The target is a rubrerythrin diiron-binding domain-containing protein from Eubacteriales.

Target sequence: MEETKYIYADKSEYPEVCVQEKNRQYAAAMLGNVGACDSEMSAVSLYFYNGVIAEGKFEEISECFHKISIVEMHHLHTFATLANLLGADPRMWSVERGRYRYWSGACNQYSRNIGDILQNALRGEQQTIAKYRRQKEWIQDCHIRKILERIILDEQCHVKIFEQLCDRYVH

Starting minibinder sequence: MTLYELLAELGDEYGLMVSGGKWPDGFDPTKLTPEQRAELRARVIAELEALGIPYSDEEYDAAEAAYIAEAEENERERRAR

Backbone model:
């Protein structure tokens, strides 16, 4: 049986990771992409878990989550680098309702049901795209906007993968 | 994603947009003007509709009250230090 090949990331190179100047508002936004409950840290850790849950029974799904989590780790590194350049300490945390809050695994929606796992991952990718598009709306730093645009291309690849997996496994 | 979770995410983002650089230490959602609260509500409703998440005005008012209450509690804890 021939193996189905998925596209896990866009072919274009990532833009240079730099900023025009230090900026506290932009730093807080980049920290939110690092360590909020809706963040790259959540994506990395949840997809790691989903990969383990799918092992042995849904090997195609398990491999997809593994490879996607590696792409999300690159996104995590990129946003943490931006937060640092913008003047924040890039810990796994975010500013929520006026307070620093450390990221926790409790942010994730764990499930052992493969249908829930796939539908939640698809919805999460779509929400992430919406989040980054909103950030592009108000962030004026062109370097950050180019990074957001480039990362959205990867998330669109993930949406396509999860749509295909849902079609095959969710009835 | 719940209505509260979306409101909290967009509310914190909106605070960054309007704070003039005082976030994270100085933004207090209890001090949003009526105009700012209306704008935030419109942004949240647009996103709820785009995501197909049902809501009512009563549910929104409850979520907003919870959001503001969390911000007030965090501020009280900060001042107590």
């Amino acid at each position: 049986m021939e193996e189905t090949k998925y596209i896990y990331a866009d072919k274009s190179e990532y833009p240079e990771v730099c900023v025009q100047e230090k900026n506290r508002q932009y730093a807080a936004a980049m920290l939110g992409n690092v360590g909020a409950c809706d963040s790259e840290m959540s994506a990395v850790s949840l997809y790691f878990y989903n990969g383990v849950i799918a092992e042995g029974k849904f090997e195609e799904i398990s491999e997809c989550f593994h490879k996607i989590s590696i792409v999300e780790m690159h996104h995590l590194h990129t946003f943490a680098t931006l937060a640092n350049l913008l003047g924040a300490d890039p810990r796994m945390w975010s500013v929520e309702r006026g307070r620093y809050r450390y990221w926790s695994g409790a942010c994730n929606q764990y499930s052992r049901n493969i249908g829930d796992i796939l539908q939640n991952a698809l919805r999460g990718e779509q929400q992430t795209i919406a989040k980054y598009r909103r950030q592009k709306e108000w962030i004026q730093d062109c370097h950050i906007r180019k990074i957001l645009e480039r990362i959205i291309l990867d998330e669109q690849c993930h949406v396509k993968i999860f749509e295909q997996l849902c079609d095959r496994y969710v009835h | 994603m719940t209505l509260y979770e979306l409101l909290a995410e967009l509310g914190d983002e909106y605070g960054l947009m309007v704070s003039g650089g005082k976030w994270p230490d100085g933004f207090d959602p209890t001090k949003l003007t009526p105009e700012q609260r209306a704008e935030l509500r419109a942004r949240v409703i647009a996103e709820l509709e785009a995501l197909g998440i049902p809501y009512s005005d009563e549910e929104y008012d409850a979520a907003e009250a919870a959001y503001i209450a969390e911000a007030e509690e965090n501020e009280r804890e900060r001042r107590a230090r």

Binding was never measured, and every structure and outcome described here is a computational prediction.

The first candidate made three mutations in the starting binder, which served as the baseline: M17→H, P24→V and N74→E. M17 had rested against target W138, P24 had no steady partner, and N74 had hydrogen-bonded to the backbone of target R97 while lying against R99. Were the binder to take on these mutations, the predicted result would be a large loss of binding. No reliable bound arrangement emerged. Losing methionine's nonpolar contact or asparagine's hydrogen bond may have been responsible.

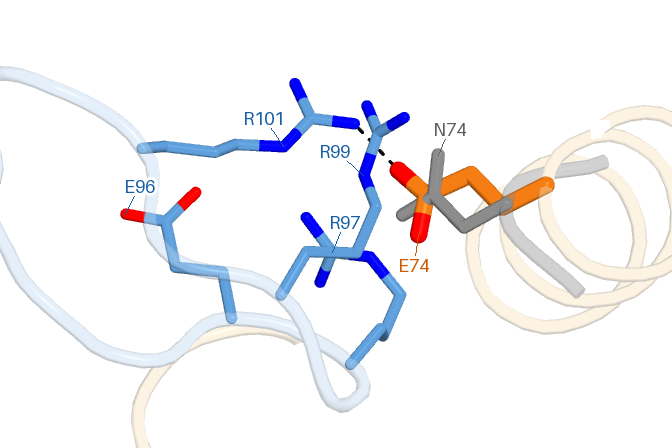
Binder N74→E near target E96, R97, R99 and R101, with the old side chain in gray, the new one in orange and target residues in blue. These views use one predicted model apiece and draw its polar contacts as dashes; the text counts only contacts that most of the models share.

The next candidate combined P24→T, in a binder loop, with R43→H and L51→T in the second helix. R43 had only grazed target E137, whereas L51 had packed against target Q127. With these in place, the target was predicted to be engaged far worse than by the baseline. The binder's placement became uncertain. Threonine may have been too short to replace leucine, although removing proline could also have loosened the loop.

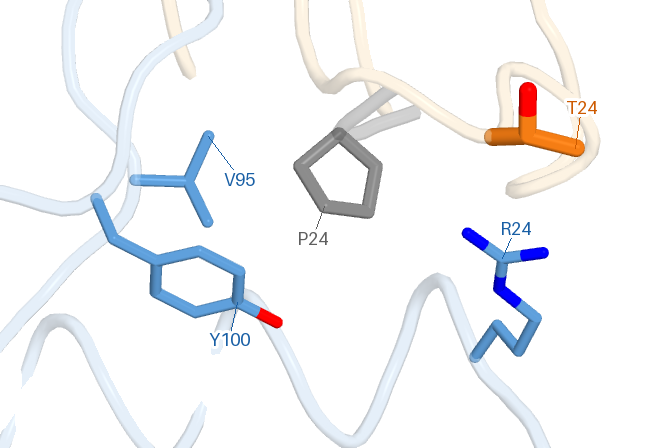
Binder P24→T, overlaid on the baseline pose, with target R24, V95 and Y100.

L16→S changed a first-helix leucine that had nestled among target A28, A29 and W138. It left the binder's modelled hold far looser than the baseline's, with no dependable pose. Two alanines and a tryptophan offer a hydrophobic surface, which a small, polar serine probably could not cover.

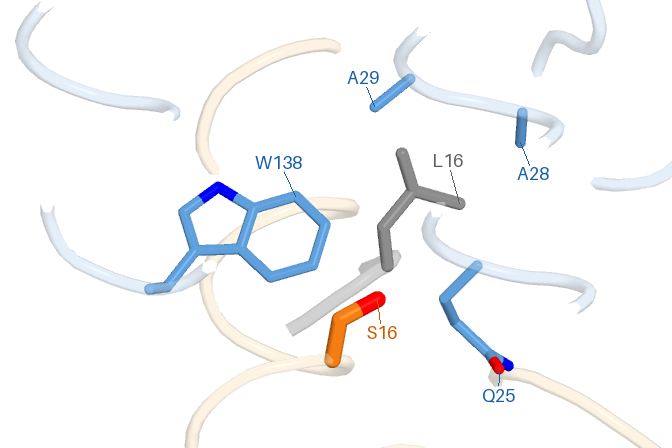
Binder L16→S with target Q25, A28, A29 and W138.

The same leucine was changed by L16→F, alongside K22→D and Y67→E. Binder K22 had made no lasting contact, while Y67, in the third helix, had lain against target R97. In the prediction, the combination appeared highly detrimental to binding. No clear complex formed. Phenylalanine may have been too bulky for leucine's place, or the target arginine may have needed the tyrosine ring beside it.

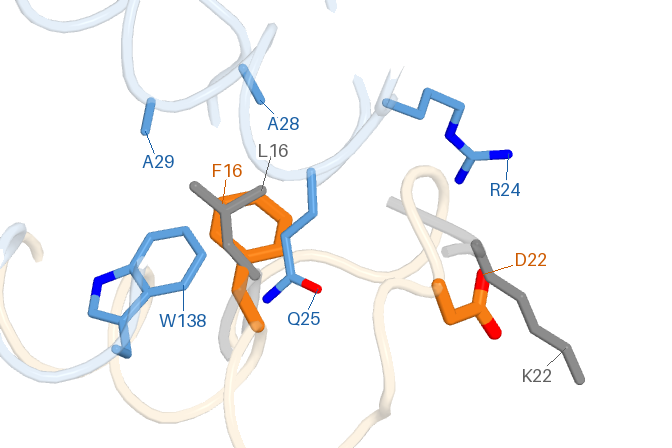
Binder L16→F and K22→D with target R24, Q25, A28, A29 and W138.

Another candidate carried D12→N, G20→T and R78→S. Binder D12 had held target R97 through a salt bridge and a hydrogen bond to its backbone. G20 had no regular partner, and R78 had brushed target R99. The computed interaction lost strength against the baseline. N12 lay against target E96 without either bond to R97, T20 grazed target Q25, and S78 made no steady contact. Removing aspartate's charge was the likeliest cause, though it was not tested alone.

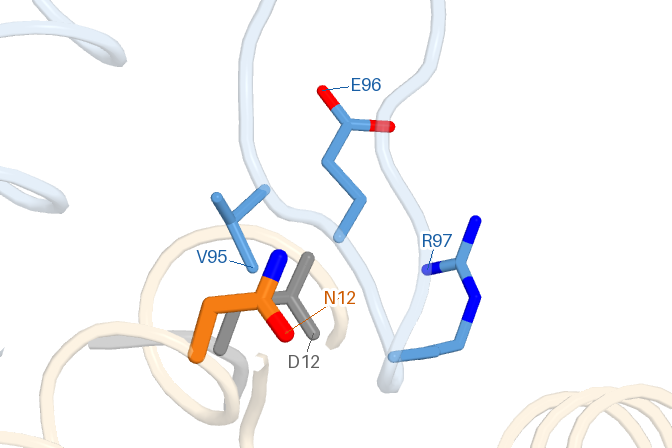
Binder D12→N with target V95, E96 and R97.

P29→A replaced a binder loop proline that had no consistent contact with the target. Adding it was expected to make binding about the same. Alanine also found no partner, which probably explained the indifference, although binder D12 gained packing against target R97. The starting design remained the baseline.

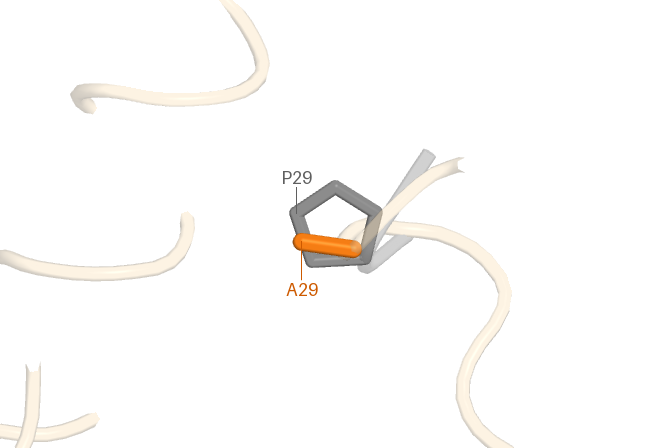
Binder P29→A, with no target residue near enough to draw.

E9→D, D12→E and A71→V came next. Binder E9 had formed a salt bridge with target R134 while sitting near the like-charged target D38, and both D12 and A71 had contacted target R97. Were the binder to adopt this set, the prediction was a severe loss of binding. The new contacts could not be assigned reliably. All charges were preserved, which suggested that the reach of the acids or the bulk at position 71 mattered.

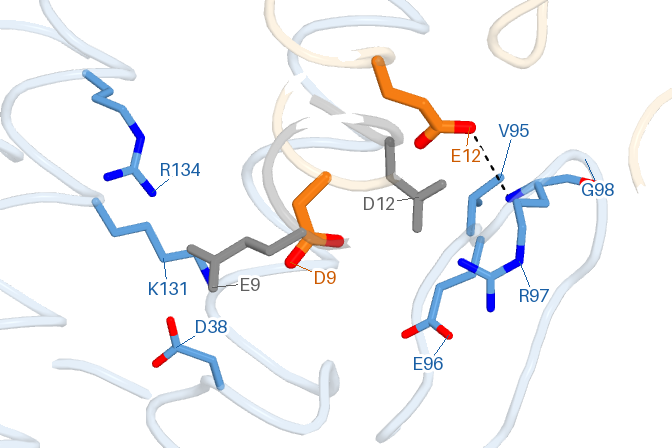
Binder D12→E and E9→D with target D38, V95, E96, R97, G98, K131 and R134.

The following candidate introduced L10→Y, D12→W and G21→H. Binder L10 had leaned on target R134, D12 had bonded to target R97, and G21 had skimmed target Q25. With these mutations, modelled engagement was much poorer than the baseline's, and no convincing pose was found. All three side chains grew, so crowding may have compounded the removal of the D12 salt bridge.

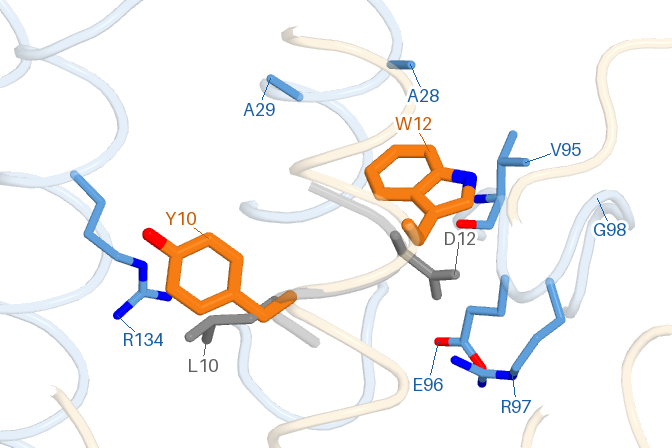
Binder D12→W and L10→Y, overlaid on the baseline pose, with target A28, A29, V95, E96, R97, G98 and R134.

A71→E altered only the third-helix alanine that had packed against target R97. It left the predicted grip far looser, with the binder's position unresolved. An acid beside an arginine can form a salt bridge, but it needs room. Here glutamate may have crowded R97 or been repelled by binder D12 and E70, which already paired with that arginine.

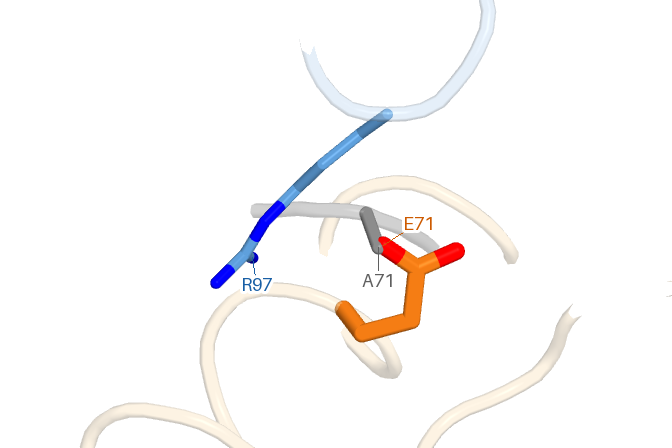
Binder A71→E with target R97.

E13→L, L16→M and L51→K were then tried together. Binder E13 had bridged to target R134 and touched W138, L16 had covered the target's hydrophobic patch, and L51 had met target Q127. The set appeared strongly detrimental to computed binding and gave no trustworthy complex. Leucine could not keep the salt bridge, a plausible cost, but the other mutations may have disturbed packing too.

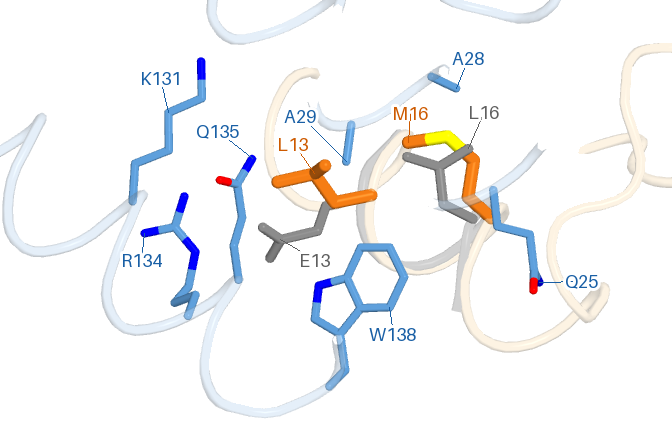
Binder L16→M and E13→L, overlaid on the baseline pose, with target Q25, A28, A29, K131, R134, Q135 and W138.

S56→T added a methyl group to a binder loop residue with no stable target contact. This variant's predicted interaction gained strength over the baseline. Threonine had no steady partner either, so the contacts did not explain the gain. The S56→T design became the baseline.

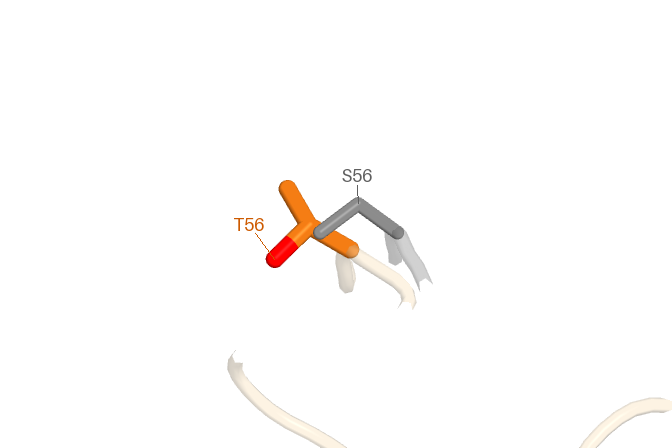
Binder S56→T, with no target residue close enough to show.

On that background, A8→Y enlarged a first-helix alanine that had sat against target R97. Adding it was expected to make binding much weaker. Tyrosine still touched R97, but binder A71 no longer did. The ring may have pushed the arginine out of its snug position between the binder's helices.

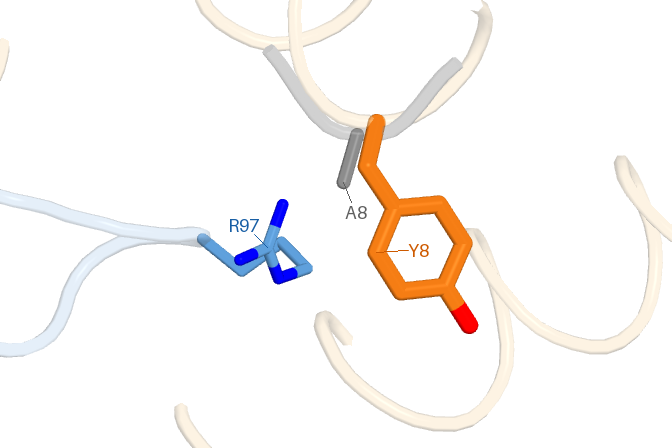
Binder A8→Y with target R97.

The next candidate joined E9→K, S19→W and E47→Q. Binder E9 and E47 had both formed salt bridges with target R134, while S19 had lightly touched target Q25. Were the binder to take on all three, the modelled result would be a steep loss of binding. Its placement was unreliable. Removing two acidic partners of R134 was a plausible cause, and the bulky tryptophan may have contributed.

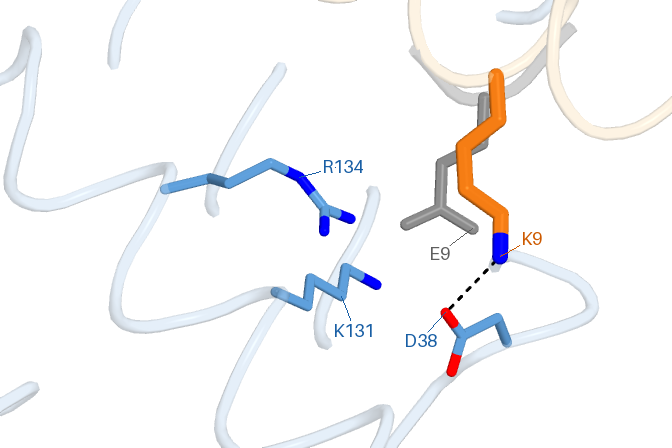
Binder E9→K, from the combined candidate, with target D38, K131 and R134.

E47→Q was then made alone, neutralizing the second-helix partner of target R134. With it in place, the target was predicted to be engaged worse than by the baseline. Glutamine only grazed target A130 and R134, and binder L16 lost a backbone hydrogen bond to target Q25. In this setting, the amide apparently found no substitute for the salt bridge.

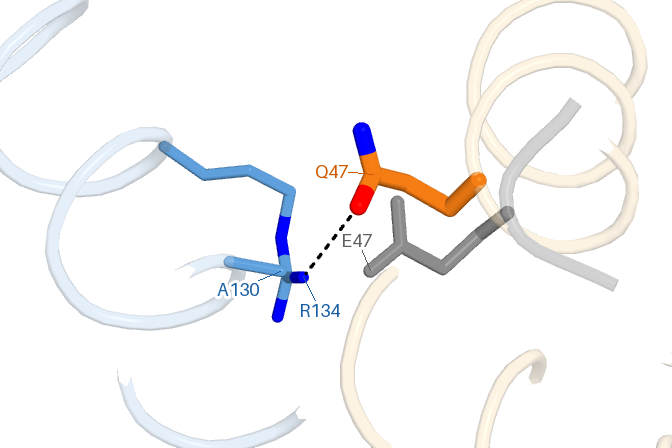
Binder E47→Q with target A130 and R134.

E9→K was also isolated, reversing the charge of the binder residue near target D38 and R134. It left the computed hold far looser than the baseline's, with no credible pose. Lysine might have relieved repulsion from D38, but facing the positive R134 and nearby target K131 probably cost more. This mutation alone could have accounted for the loss in the earlier combination.

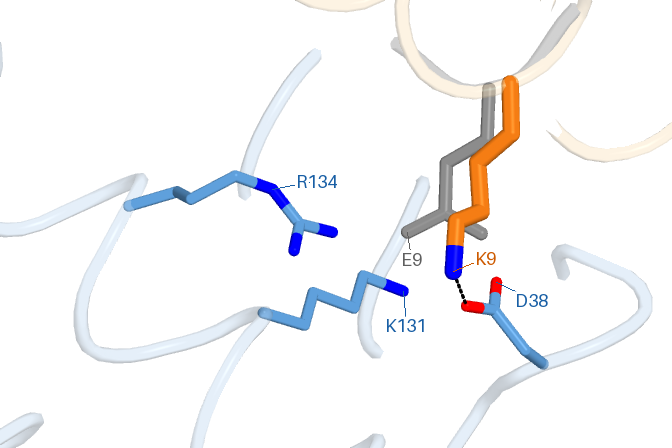
Binder E9→K alone, with target D38, K131 and R134.

Another candidate combined L10→I, G26→D and E47→Q. Binder L10 had packed against target R134, E47 had bridged to it, and G26 lay in a loop without a steady partner. Together the mutations appeared highly beneficial to predicted binding, and they were kept. I10 retained the packing, while Q47 now both hydrogen-bonded to R134 and lay against it. D26 made no lasting contact. Binder E9 gained a salt bridge with target K131 and packing against K131 and D38. Meanwhile, binder E13 lost its contact with target W138, and binder E70 lost a salt bridge with target R101.

Since E47→Q had been unfavorable alone, L10→I, G26→D or both presumably shifted the fit so that glutamine could engage R134. No single mutation could be credited.

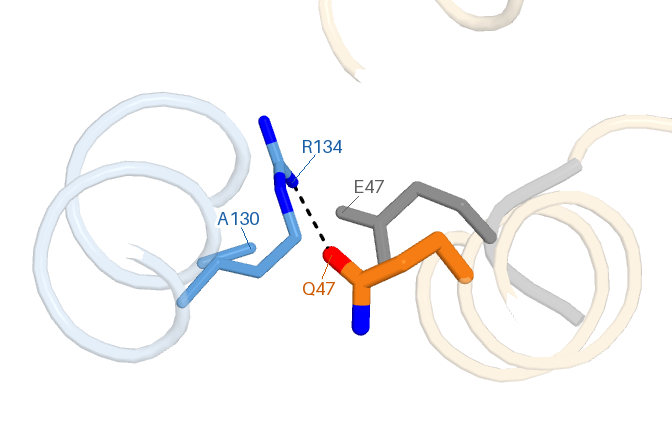
Binder E47→Q, from the combined candidate, with target A130 and R134.

The best design overall carried L10→I, G26→D, E47→Q and S56→T. Its interface was confidently modelled, and it was predicted to bind far better than the start.

Final sequence: MTLYELLAEIGDEYGLMVSGGKWPDDFDPTKLTPEQRAELRARVIAQLEALGIPYTDEEYDAAEAAYIAEAEENERERRAR

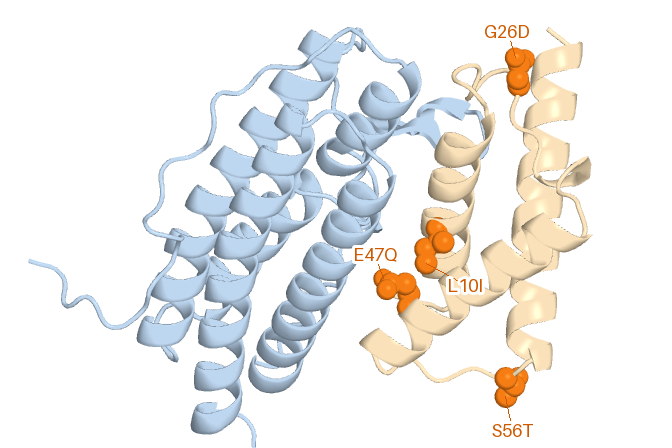
The final complex, with the target in pale blue, the binder in pale orange and side chains that differ from the start as orange spheres.

The predictions favored a binder that engaged two target arginines and a hydrophobic patch. Around target R97, they favored aspartate at binder position 12 and small alanines at 8 and 71, with Y67, E70 and N74 completing the contacts. Around target R134 and K131, they favored glutamates at binder positions 9 and 13 and a branched aliphatic residue at 10. Position 47 suited a polar partner for R134, with glutamine succeeding only alongside I10 and D26. At target A28, A29 and W138, they favored binder L16, supported by M17 against the tryptophan.

The clearest things to avoid were a positive charge at binder position 9, a small polar residue at 16, a large ring at 8 and an acid at 71. Evidence against the other replacements, including those of D12, came from combined mutations and was less certain.